The target is a DUF5678 domain-containing protein from an unclassified Leptolyngbya, and the sequence used may be just one domain of it.

Target sequence: MSVSQERLNYPSAEVLAYMEQQAEEFEKMRSQLVKTHLGQYVWFESGQVLDADKDFEALAIRVCQEDENRPLFIKKVLLQDPHLIVRTPFR

The site combines two helical stretches, a short strand and nearby loops. The binder is a nanobody, numbered sequentially along its chain rather than by an antibody scheme.

Starting binder: QVQLVETGGGLVQAGGSLRLSCAASGNGFRILTMGWYRQAPGKQRELVAAISSDRNPRYADSVQGRFTISRDNAKNAVYLQMNSLTPEDTAVYFCNALASPPGVDYLFFNYWGQGTQVTVSS

A model of the two together, with the target as the first chain:
């Protein structure tokens, strides 16, 4: 991150690993989350729903008010994720 | 990483107007909600106005009708037109953006500008 570098910082490997862990924990709890939060966006961390709203923008405003300067896991609770055809170039 | 650059603060007489501007830059990041917060000395930072990428604005009750938030999605810029200013509006105003890096749909970060001082004299 020194002088003259114009390249943007992507999330570090540590941040990406943290978020992958959150995604795994979310998946373990999906069946429980759909009973209480189906169709809502959840601000989720380590097995807990910190806040939720059906309106992403309303949730985003409240999350910003928490003065958090860290990665945020926010995901809509559905029976299954939307079907996307995604190829990872590195597999 | 998103960087926010604020301009437009300054000193103004009560009843006057100011326009704040903030531009976000971030290679490949998707910029979602943008907004303005303010903090007076000894007080907690509070929301002033926020605006979605679909340009749906929201305002704190204390500024409703006097302030107008807008955004230019092509420039990733947000603006705050402040009219009918009173000394109670004196604060450091911070630009804020919620953003997501490319390729990770559930990862978000809050980014903050350095703040710009607005001082309203009687």
């Amino acid at each position: 991150m020194s002088v003259s570098q114009e390249r943007l910082n992507y999330p570090s490997a540590e941040v990406l690993a943290y978020m992958e862990q959150q995604a795994e924990e979310f998946e373990k709890m999906r069946s429980q989350l759909v009973k209480t939060h189906l169709g809502q966006y959840v601000w989720f961390e380590s097995g807990q729903v910190l806040d939720a709203d059906k309106d992403f923008e309303a949730l985003a405003i409240r999350v910003c008010q928490e003065d958090e300067n860290r990665p945020l896991f926010i995901k809509k609770v559905l029976l299954q994720d939307p079907h996307l055809i995604v190829r990872t170039p590195f597999r | 990483q998103v960087q926010l650059v604020e301009t437009g603060g300054g000193l103004v007489q009560a009843g006057g107007s100011l326009r704040l501007s903030c531009a976000a830059s971030g290679n490949g990041f998707r910029i979602l909600t943008m907004g303005w917060y303010r903090q007076a000395p000894g007080k907690q930072r509070e929301l002033v106005a926020a605006i979605s990428s679909d340009r749906n604005p929201r305002y704190a009750d204390s500024v409703q009708g006097r302030f107008t938030i807008s955004r230019d999605n092509a420039k990733n810029a947000v603006y705050l037109q402040m009219n009918s200013l009173t000394p109670e509006d004196t604060a450091v105003y911070f630009c804020n953006a919620l953003a997501s890096p490319p390729g990770v749909d559930y990862l978000f970060f809050n980014y903050w500008g350095q703040g710009t001082q607005v001082t309203v004299s009687s």

At the outset, the binder's CDR3 loop forms backbone hydrogen bonds with Leu72 and Ile74 of the target strand, while CDR2 and part of the framework face the target helix bearing Glu57, Ile61 and Cys64. All structures and outcomes here are computed predictions, and none comes from an assay. Each trial makes one or two swaps in the baseline, the best binder so far.

## Trial 1: positions 33 and 107

With Thr33 to Val and Leu107 to Ile, predicted recognition of the target is about equal to the baseline's. In CDR1, Val33 cannot keep threonine's hydrogen bond to target Glu57, but binder Ser52 forms one, perhaps compensating. In CDR3, Ile107 retains target Met19 and lets go of Pro11 and Pro71. Neither swap is kept.

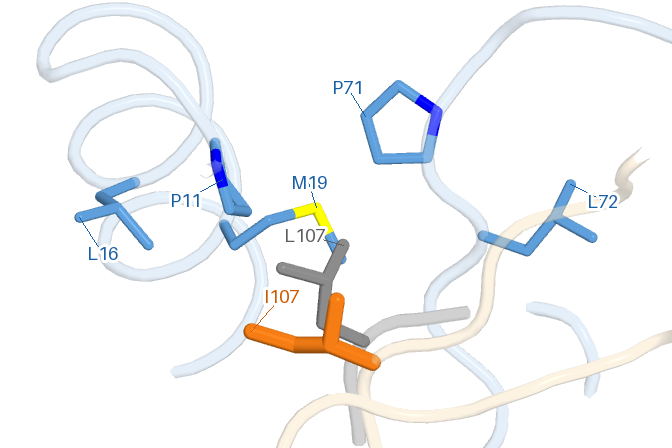
Leu107 to Ile near target Pro11, Met19 and Pro71, with the old side chain gray, the new one orange and target residues blue. Throughout, dashed lines are the polar contacts of just the one model drawn; the text counts only contacts that most of the models share.

## Trial 2: position 58

Arg58 to His is predicted to make the nanobody bind better. This CDR2 arginine forms a salt bridge with target Asp55 and lies along Glu57, Ala58 and Ile61. Histidine keeps only Ile61, but binder Leu47 now meets Ile61 too, and binder Leu98 reaches target Cys64. The compact ring may allow a closer fit that outweighs the salt bridge. His58 enters the baseline.

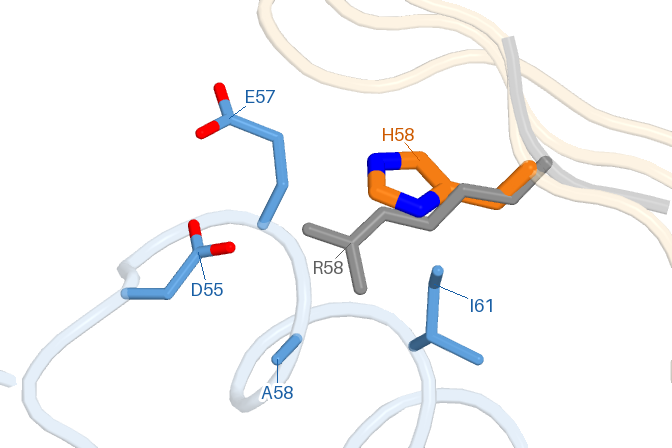
Arg58 to His beside target Asp55, Glu57, Ala58 and Ile61.

## Trial 3: position 27

The expected effect of Asn27 to His is that binding gets neither stronger nor weaker. In CDR1, asparagine grazes target Leu8, whereas histidine rests against Asn9. This peripheral contact seems to add little, and Asn27 stays.

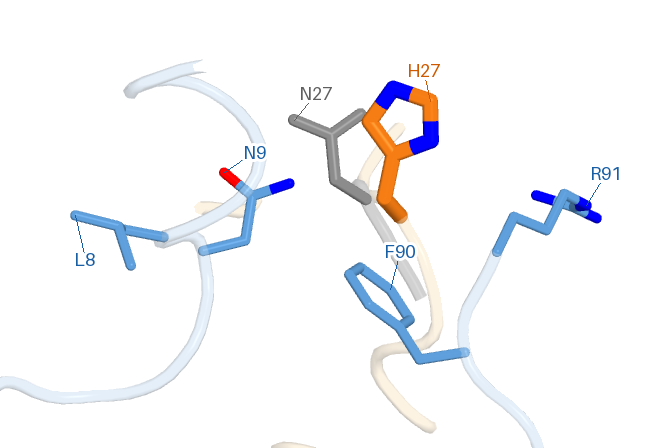
Asn27 to His near target Leu8 and Asn9.

## Trial 4: positions 98 and 106

For Leu98 to Phe with Tyr106 to Val, predicted binding is sharply down. Within CDR3, Phe98 adds target Ile74 to leucine's partners, Phe56, Ala60 and Cys64. Val106, however, loses tyrosine's contacts with target Met19, Ala23 and Phe73 and its backbone hydrogen bond to Ile74, ending up by Lys75 and Asp81 as the binder changes position. Neither swap can be blamed alone, and both are dropped.

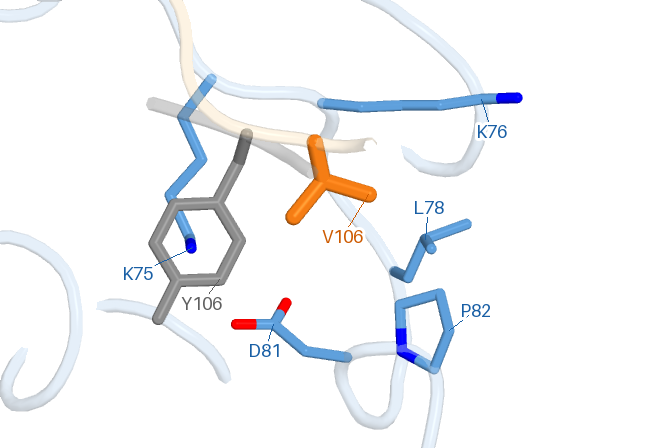
Tyr106 to Val near target Lys75 and Asp81, with the old binder overlaid on the new pose.

## Trial 5: position 106

Against the baseline, the Tyr106 to Gln variant is modelled to bind more weakly. Glutamine keeps the backbone bond to target Ile74 and the contact with Phe73, but exchanges Met19 and Ala23 for Lys75. A flexible polar chain probably covers this nonpolar patch less well than a ring. Tyr106 stays.

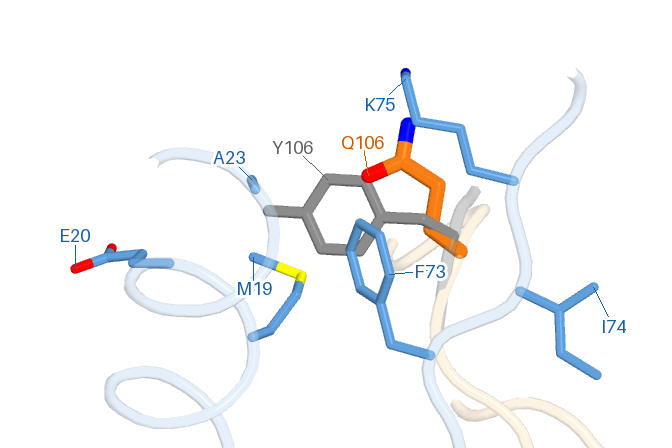
Tyr106 to Gln among target Met19, Ala23, Phe73, Ile74 and Lys75.

## Trial 6: positions 33 and 106

In the variant with Thr33 to Ile and Tyr106 to Val, predicted recognition roughly matches the baseline's. Ile33 settles against target Glu57, which threonine now only skims. This time Val106 holds target Met19, Phe73 and the Ile74 backbone bond. A smaller nonpolar residue may therefore suffice here, unless Ile33 is masking a loss. The baseline is unchanged.

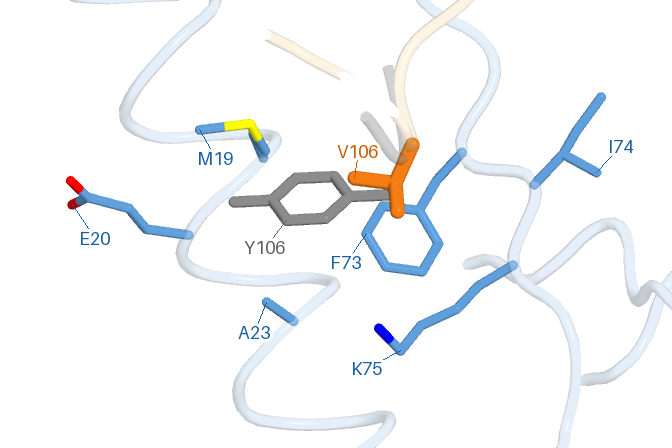
Tyr106 to Val among target Met19, Phe73, Ile74 and Lys75.

## Trial 7: positions 52 and 108

Ser52 to Asn with Phe108 to Trp makes predicted binding much worse. Asn52 in CDR2 still touches target Glu57, and Trp108 in CDR3 keeps Phe56, Ile74 and the backbone bond to Leu72. Elsewhere, binder Leu47 leaves target Ile61 and binder Leu98 leaves target Phe56, suggesting that added bulk unsettles the surrounding fit. Both swaps are discarded.

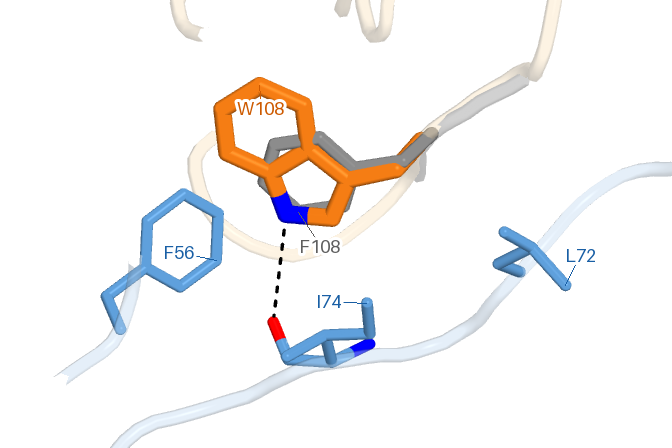
Phe108 to Trp beside target Phe56, Leu72 and Ile74.

## Trial 8: positions 29 and 108

The expected effect of Phe29 to Tyr with Phe108 to Leu is weaker binding. Either ring at CDR1 position 29 only brushes the target near Pro11. Leu108 keeps phenylalanine's partners, while binder Leu98 loses target Cys64. Leucine may fill the space by target Phe56 and Ile74 less completely, though its effect is not isolated. Neither swap is kept.

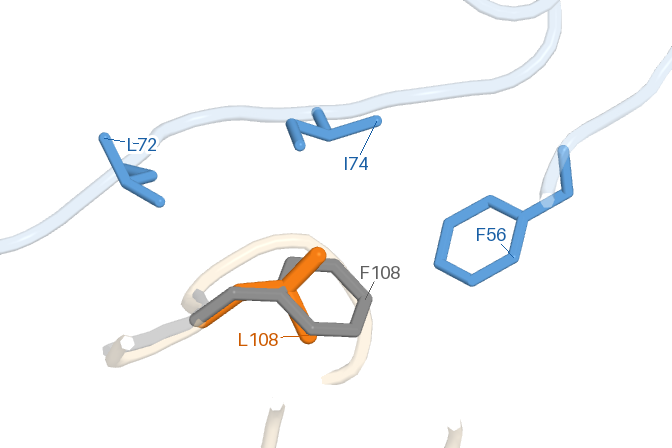
Phe108 to Leu beside target Phe56, Leu72 and Ile74.

## Trial 9: position 109

The prediction for Phe109 to Asn is that binding falls steeply. This CDR3 ring lies against target Pro11 and Pro71, whereas asparagine makes only glancing contact with target residues 70 to 72. Binder Tyr37 also loses a hydrogen bond to the backbone of target Ile61. Prolines pair well with aromatic faces, which a small amide probably cannot replace. Phe109 stays.

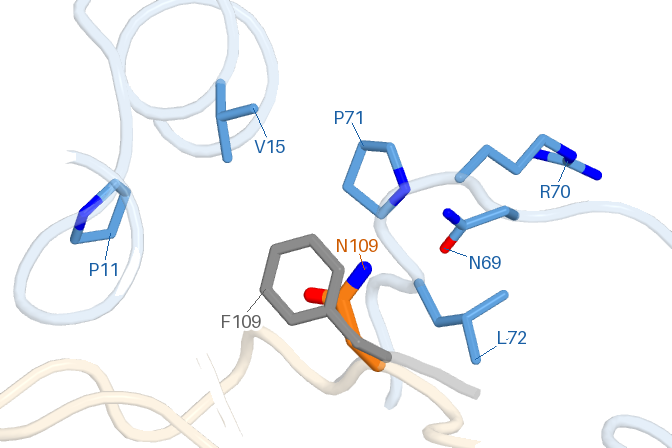
Phe109 to Asn near target Pro11, Arg70, Pro71 and Leu72.

## Trial 10: position 108

Compared with the baseline, the variant with Phe108 to Trp alone is predicted to bind far more weakly. Tryptophan preserves phenylalanine's contacts, but binder Tyr37 loses its bond to target Ile61 and binder Leu98 parts from target Cys64. The larger ring may push its neighbours off the helix, and this swap could account for the loss in trial 7. Phe108 stays.

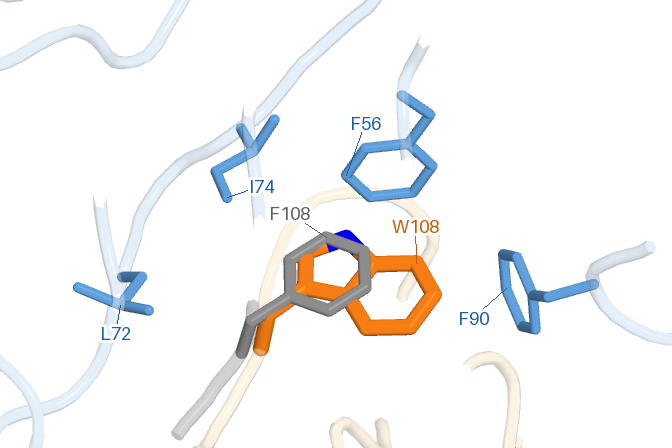
Phe108 to Trp beside target Phe56, Leu72, Ile74 and Phe90.

## Trial 11: positions 33 and 98

With Thr33 to Ile and Leu98 to Phe, predicted recognition improves over the baseline. Phe98 keeps target Phe56, Ala60 and Cys64 and extends to Leu72 and Ile74, apparently filling the nonpolar space between helix and strand. Ile33 leans on target Glu57, which gains hydrogen bonds from binder Ser52 and His58, although the like charge of binder Asp54 comes close. Neither swap is tested alone, so the credit is shared. Both enter the baseline.

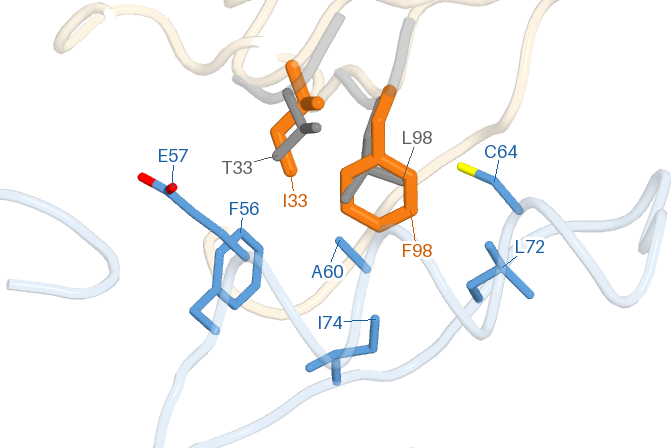
Leu98 to Phe and Thr33 to Ile among target Phe56, Glu57, Ala60, Cys64, Leu72 and Ile74.

## Trial 12: positions 102 and 104

Pro102 to Tyr with Val104 to Met leaves predicted binding about the same. At the tip of CDR3, Tyr102 gives up proline's contact with target Tyr10, while the longer Met104 reaches target Leu16, which valine only grazes. The changes may cancel, or both may matter little. Neither is kept.

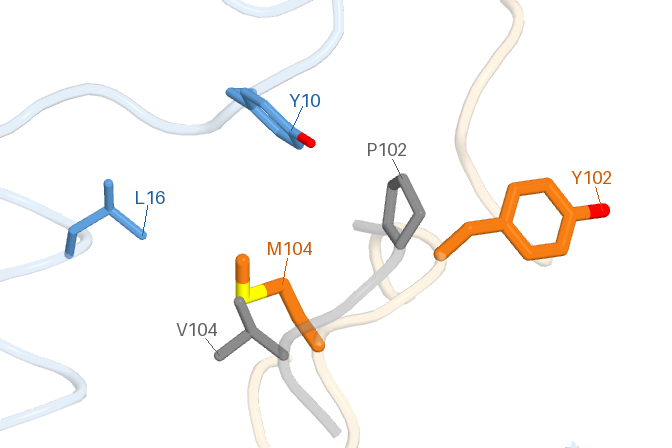
Val104 to Met and Pro102 to Tyr near target Tyr10 and Leu16.

## Trial 13: positions 30 and 107

Arg30 to Ser with Leu107 to Phe is expected to weaken binding. Neither residue at CDR1 position 30 engages the target consistently. Leu107 nestles among target Pro11, Val15, Met19 and Pro71, whereas phenylalanine keeps only Met19 and turns toward Gln22 and Phe73. A ring that fits this hollow poorly is the likelier cause, though unproven. Both swaps are dropped.

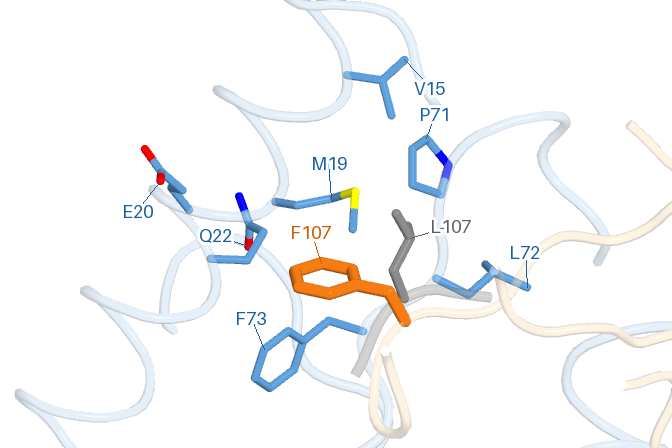
Leu107 to Phe among target Val15, Met19, Gln22, Pro71 and Phe73.

## Trial 14: positions 27 and 52

For Asn27 to Thr with Ser52 to Tyr, predicted binding is down. Thr27 loses the contact that asparagine makes with target Asn9 in this baseline. Tyr52 still touches target Glu57, but the hydrogen bonds to it from binder positions 52 and 58 disappear. Tyrosine probably holds its hydroxyl too far out, though either swap may contribute. The baseline stands.

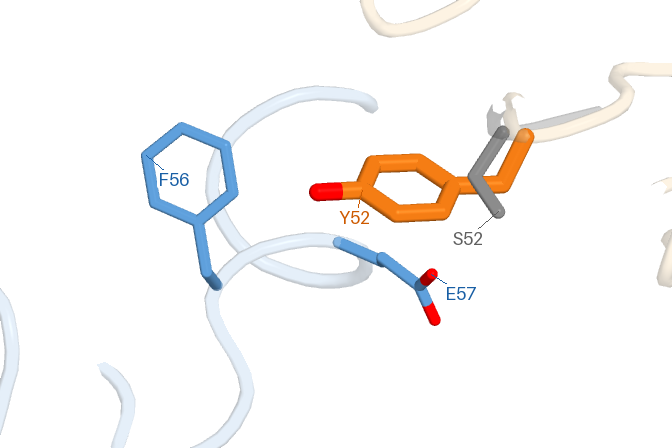
Ser52 to Tyr beside target Phe56 and Glu57.

## Trial 15: position 98

Relative to the baseline, the Phe98 to Tyr variant is modelled to bind far more weakly. The ring keeps target Phe56, Ala60, Cys64 and Leu72 but loses Ile74. The added hydroxyl probably crowds this nonpolar pocket and sheds water without finding a hydrogen-bond partner. Phe98 stays.

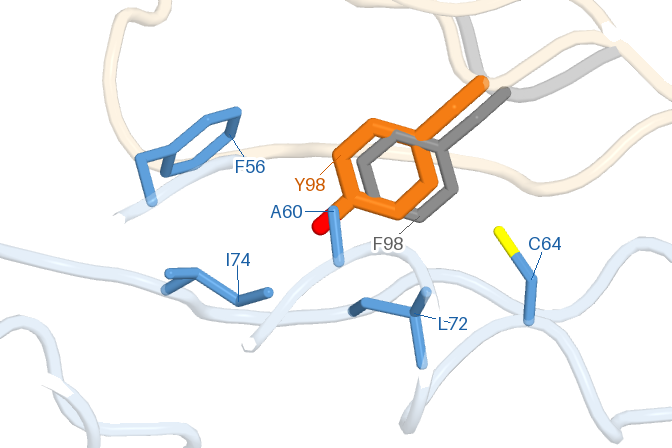
Phe98 to Tyr among target Phe56, Ala60, Cys64, Leu72 and Ile74.

## Trial 16: position 52

In the Ser52 to Lys variant, predicted recognition is poorer than the baseline's. Despite its opposite charge, lysine touches target Glu57 without forming a salt bridge. Serine's hydrogen bond goes, as do those from binder His58 to Glu57 and binder Tyr37 to target Ile61. Fit seems to matter more than charge here, and Ser52 stays.

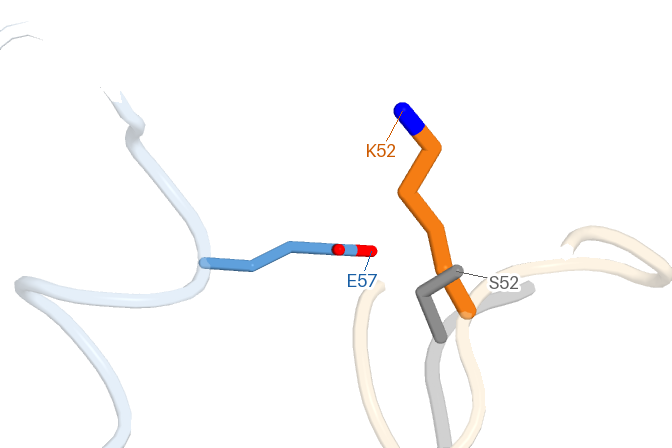
Ser52 to Lys beside target Glu57.

## Trial 17: position 101

Pro101 to Ile is predicted to make no real difference to binding. In CDR3, isoleucine keeps target Pro11, but positions 101 and 102 both lose target Tyr10. A new hydrogen bond from binder Asn110 to the backbone of target Asp67 may offset this. Pro101 stays.

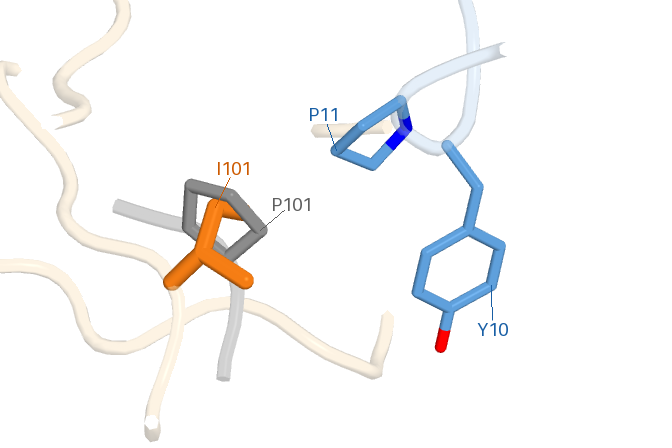
Pro101 to Ile near target Tyr10 and Pro11.

## Trial 18: position 104

The expected effect of Val104 to Ile is neither stronger nor weaker binding. Like valine, isoleucine only skims target Leu16, so its extra carbon probably buries little surface. Val104 stays.

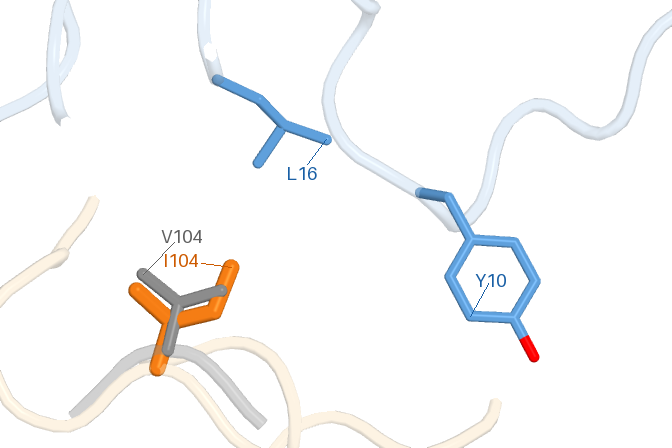
Val104 to Ile near target Tyr10 and Leu16.

## Trial 19: positions 98 and 109

For Phe98 to Val with Phe109 to Trp, predicted binding drops sharply. Val98 retains only target Ala60 from phenylalanine's pocket, and Trp109 keeps target Pro71 but trades Pro11 for Arg70. An underfilled pocket and a displaced ring could each contribute. Neither swap is kept.

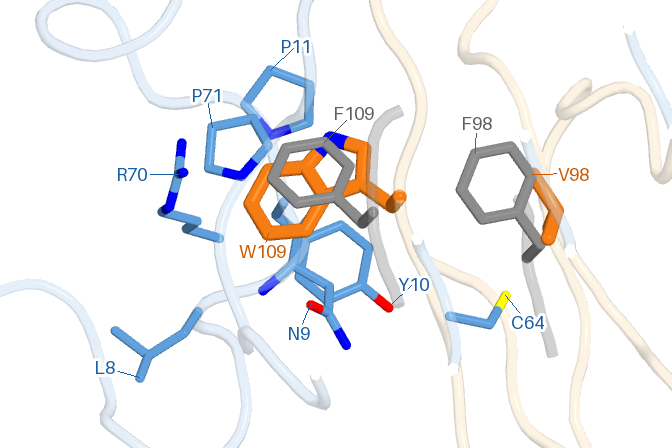
Phe109 to Trp and Phe98 to Val near target Pro11, Cys64, Arg70 and Pro71.

## What the target asks of a binder

The best design comes from trial 11 and carries Thr33 to Ile, Arg58 to His and Leu98 to Phe. It is predicted to bind far better than the starting nanobody, with a confidently modelled interface.

Final binder: QVQLVETGGGLVQAGGSLRLSCAASGNGFRILIMGWYRQAPGKQRELVAAISSDRNPHYADSVQGRFTISRDNAKNAVYLQMNSLTPEDTAVYFCNAFASPPGVDYLFFNYWGQGTQVTVSS

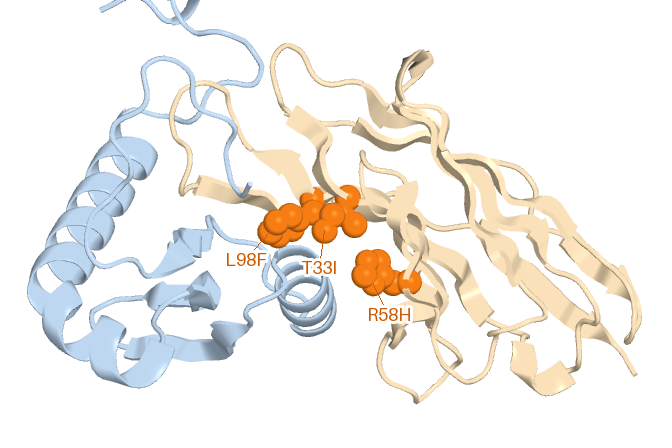
The final complex, with the target pale blue, the binder pale orange and the side chains that differ from the start as orange spheres.

The predictions favor a CDR3 that pairs with the target strand through the backbone of positions 106 and 108 and surrounds it with well-sized nonpolar side chains. Binder Phe98 and Phe108 cover target Phe56 and Ile74, and binder Phe109 meets target Pro11 and Pro71. Leucine suits position 107, and tyrosine suits 106, although isoleucine and valine, respectively, are tolerated in certain pairings.

Along the target helix, the predictions favor compact Ser52 and His58 hydrogen-bonding to target Glu57, with Ile33 alongside when paired with Phe98. The binder's framework adds Tyr37 and Leu47 at target Ile61, and Arg45 opposite target Asp67. Swaps at binder positions 101, 102 and 104 offer no predicted gain.

The clearest things to avoid are a hydroxyl on the ring at 98, tryptophan at 108, an amide at 106 or 109, and lysine at 52. Paired swaps also cast doubt on shrinking 98 or 108 and on enlarging 107 or 109.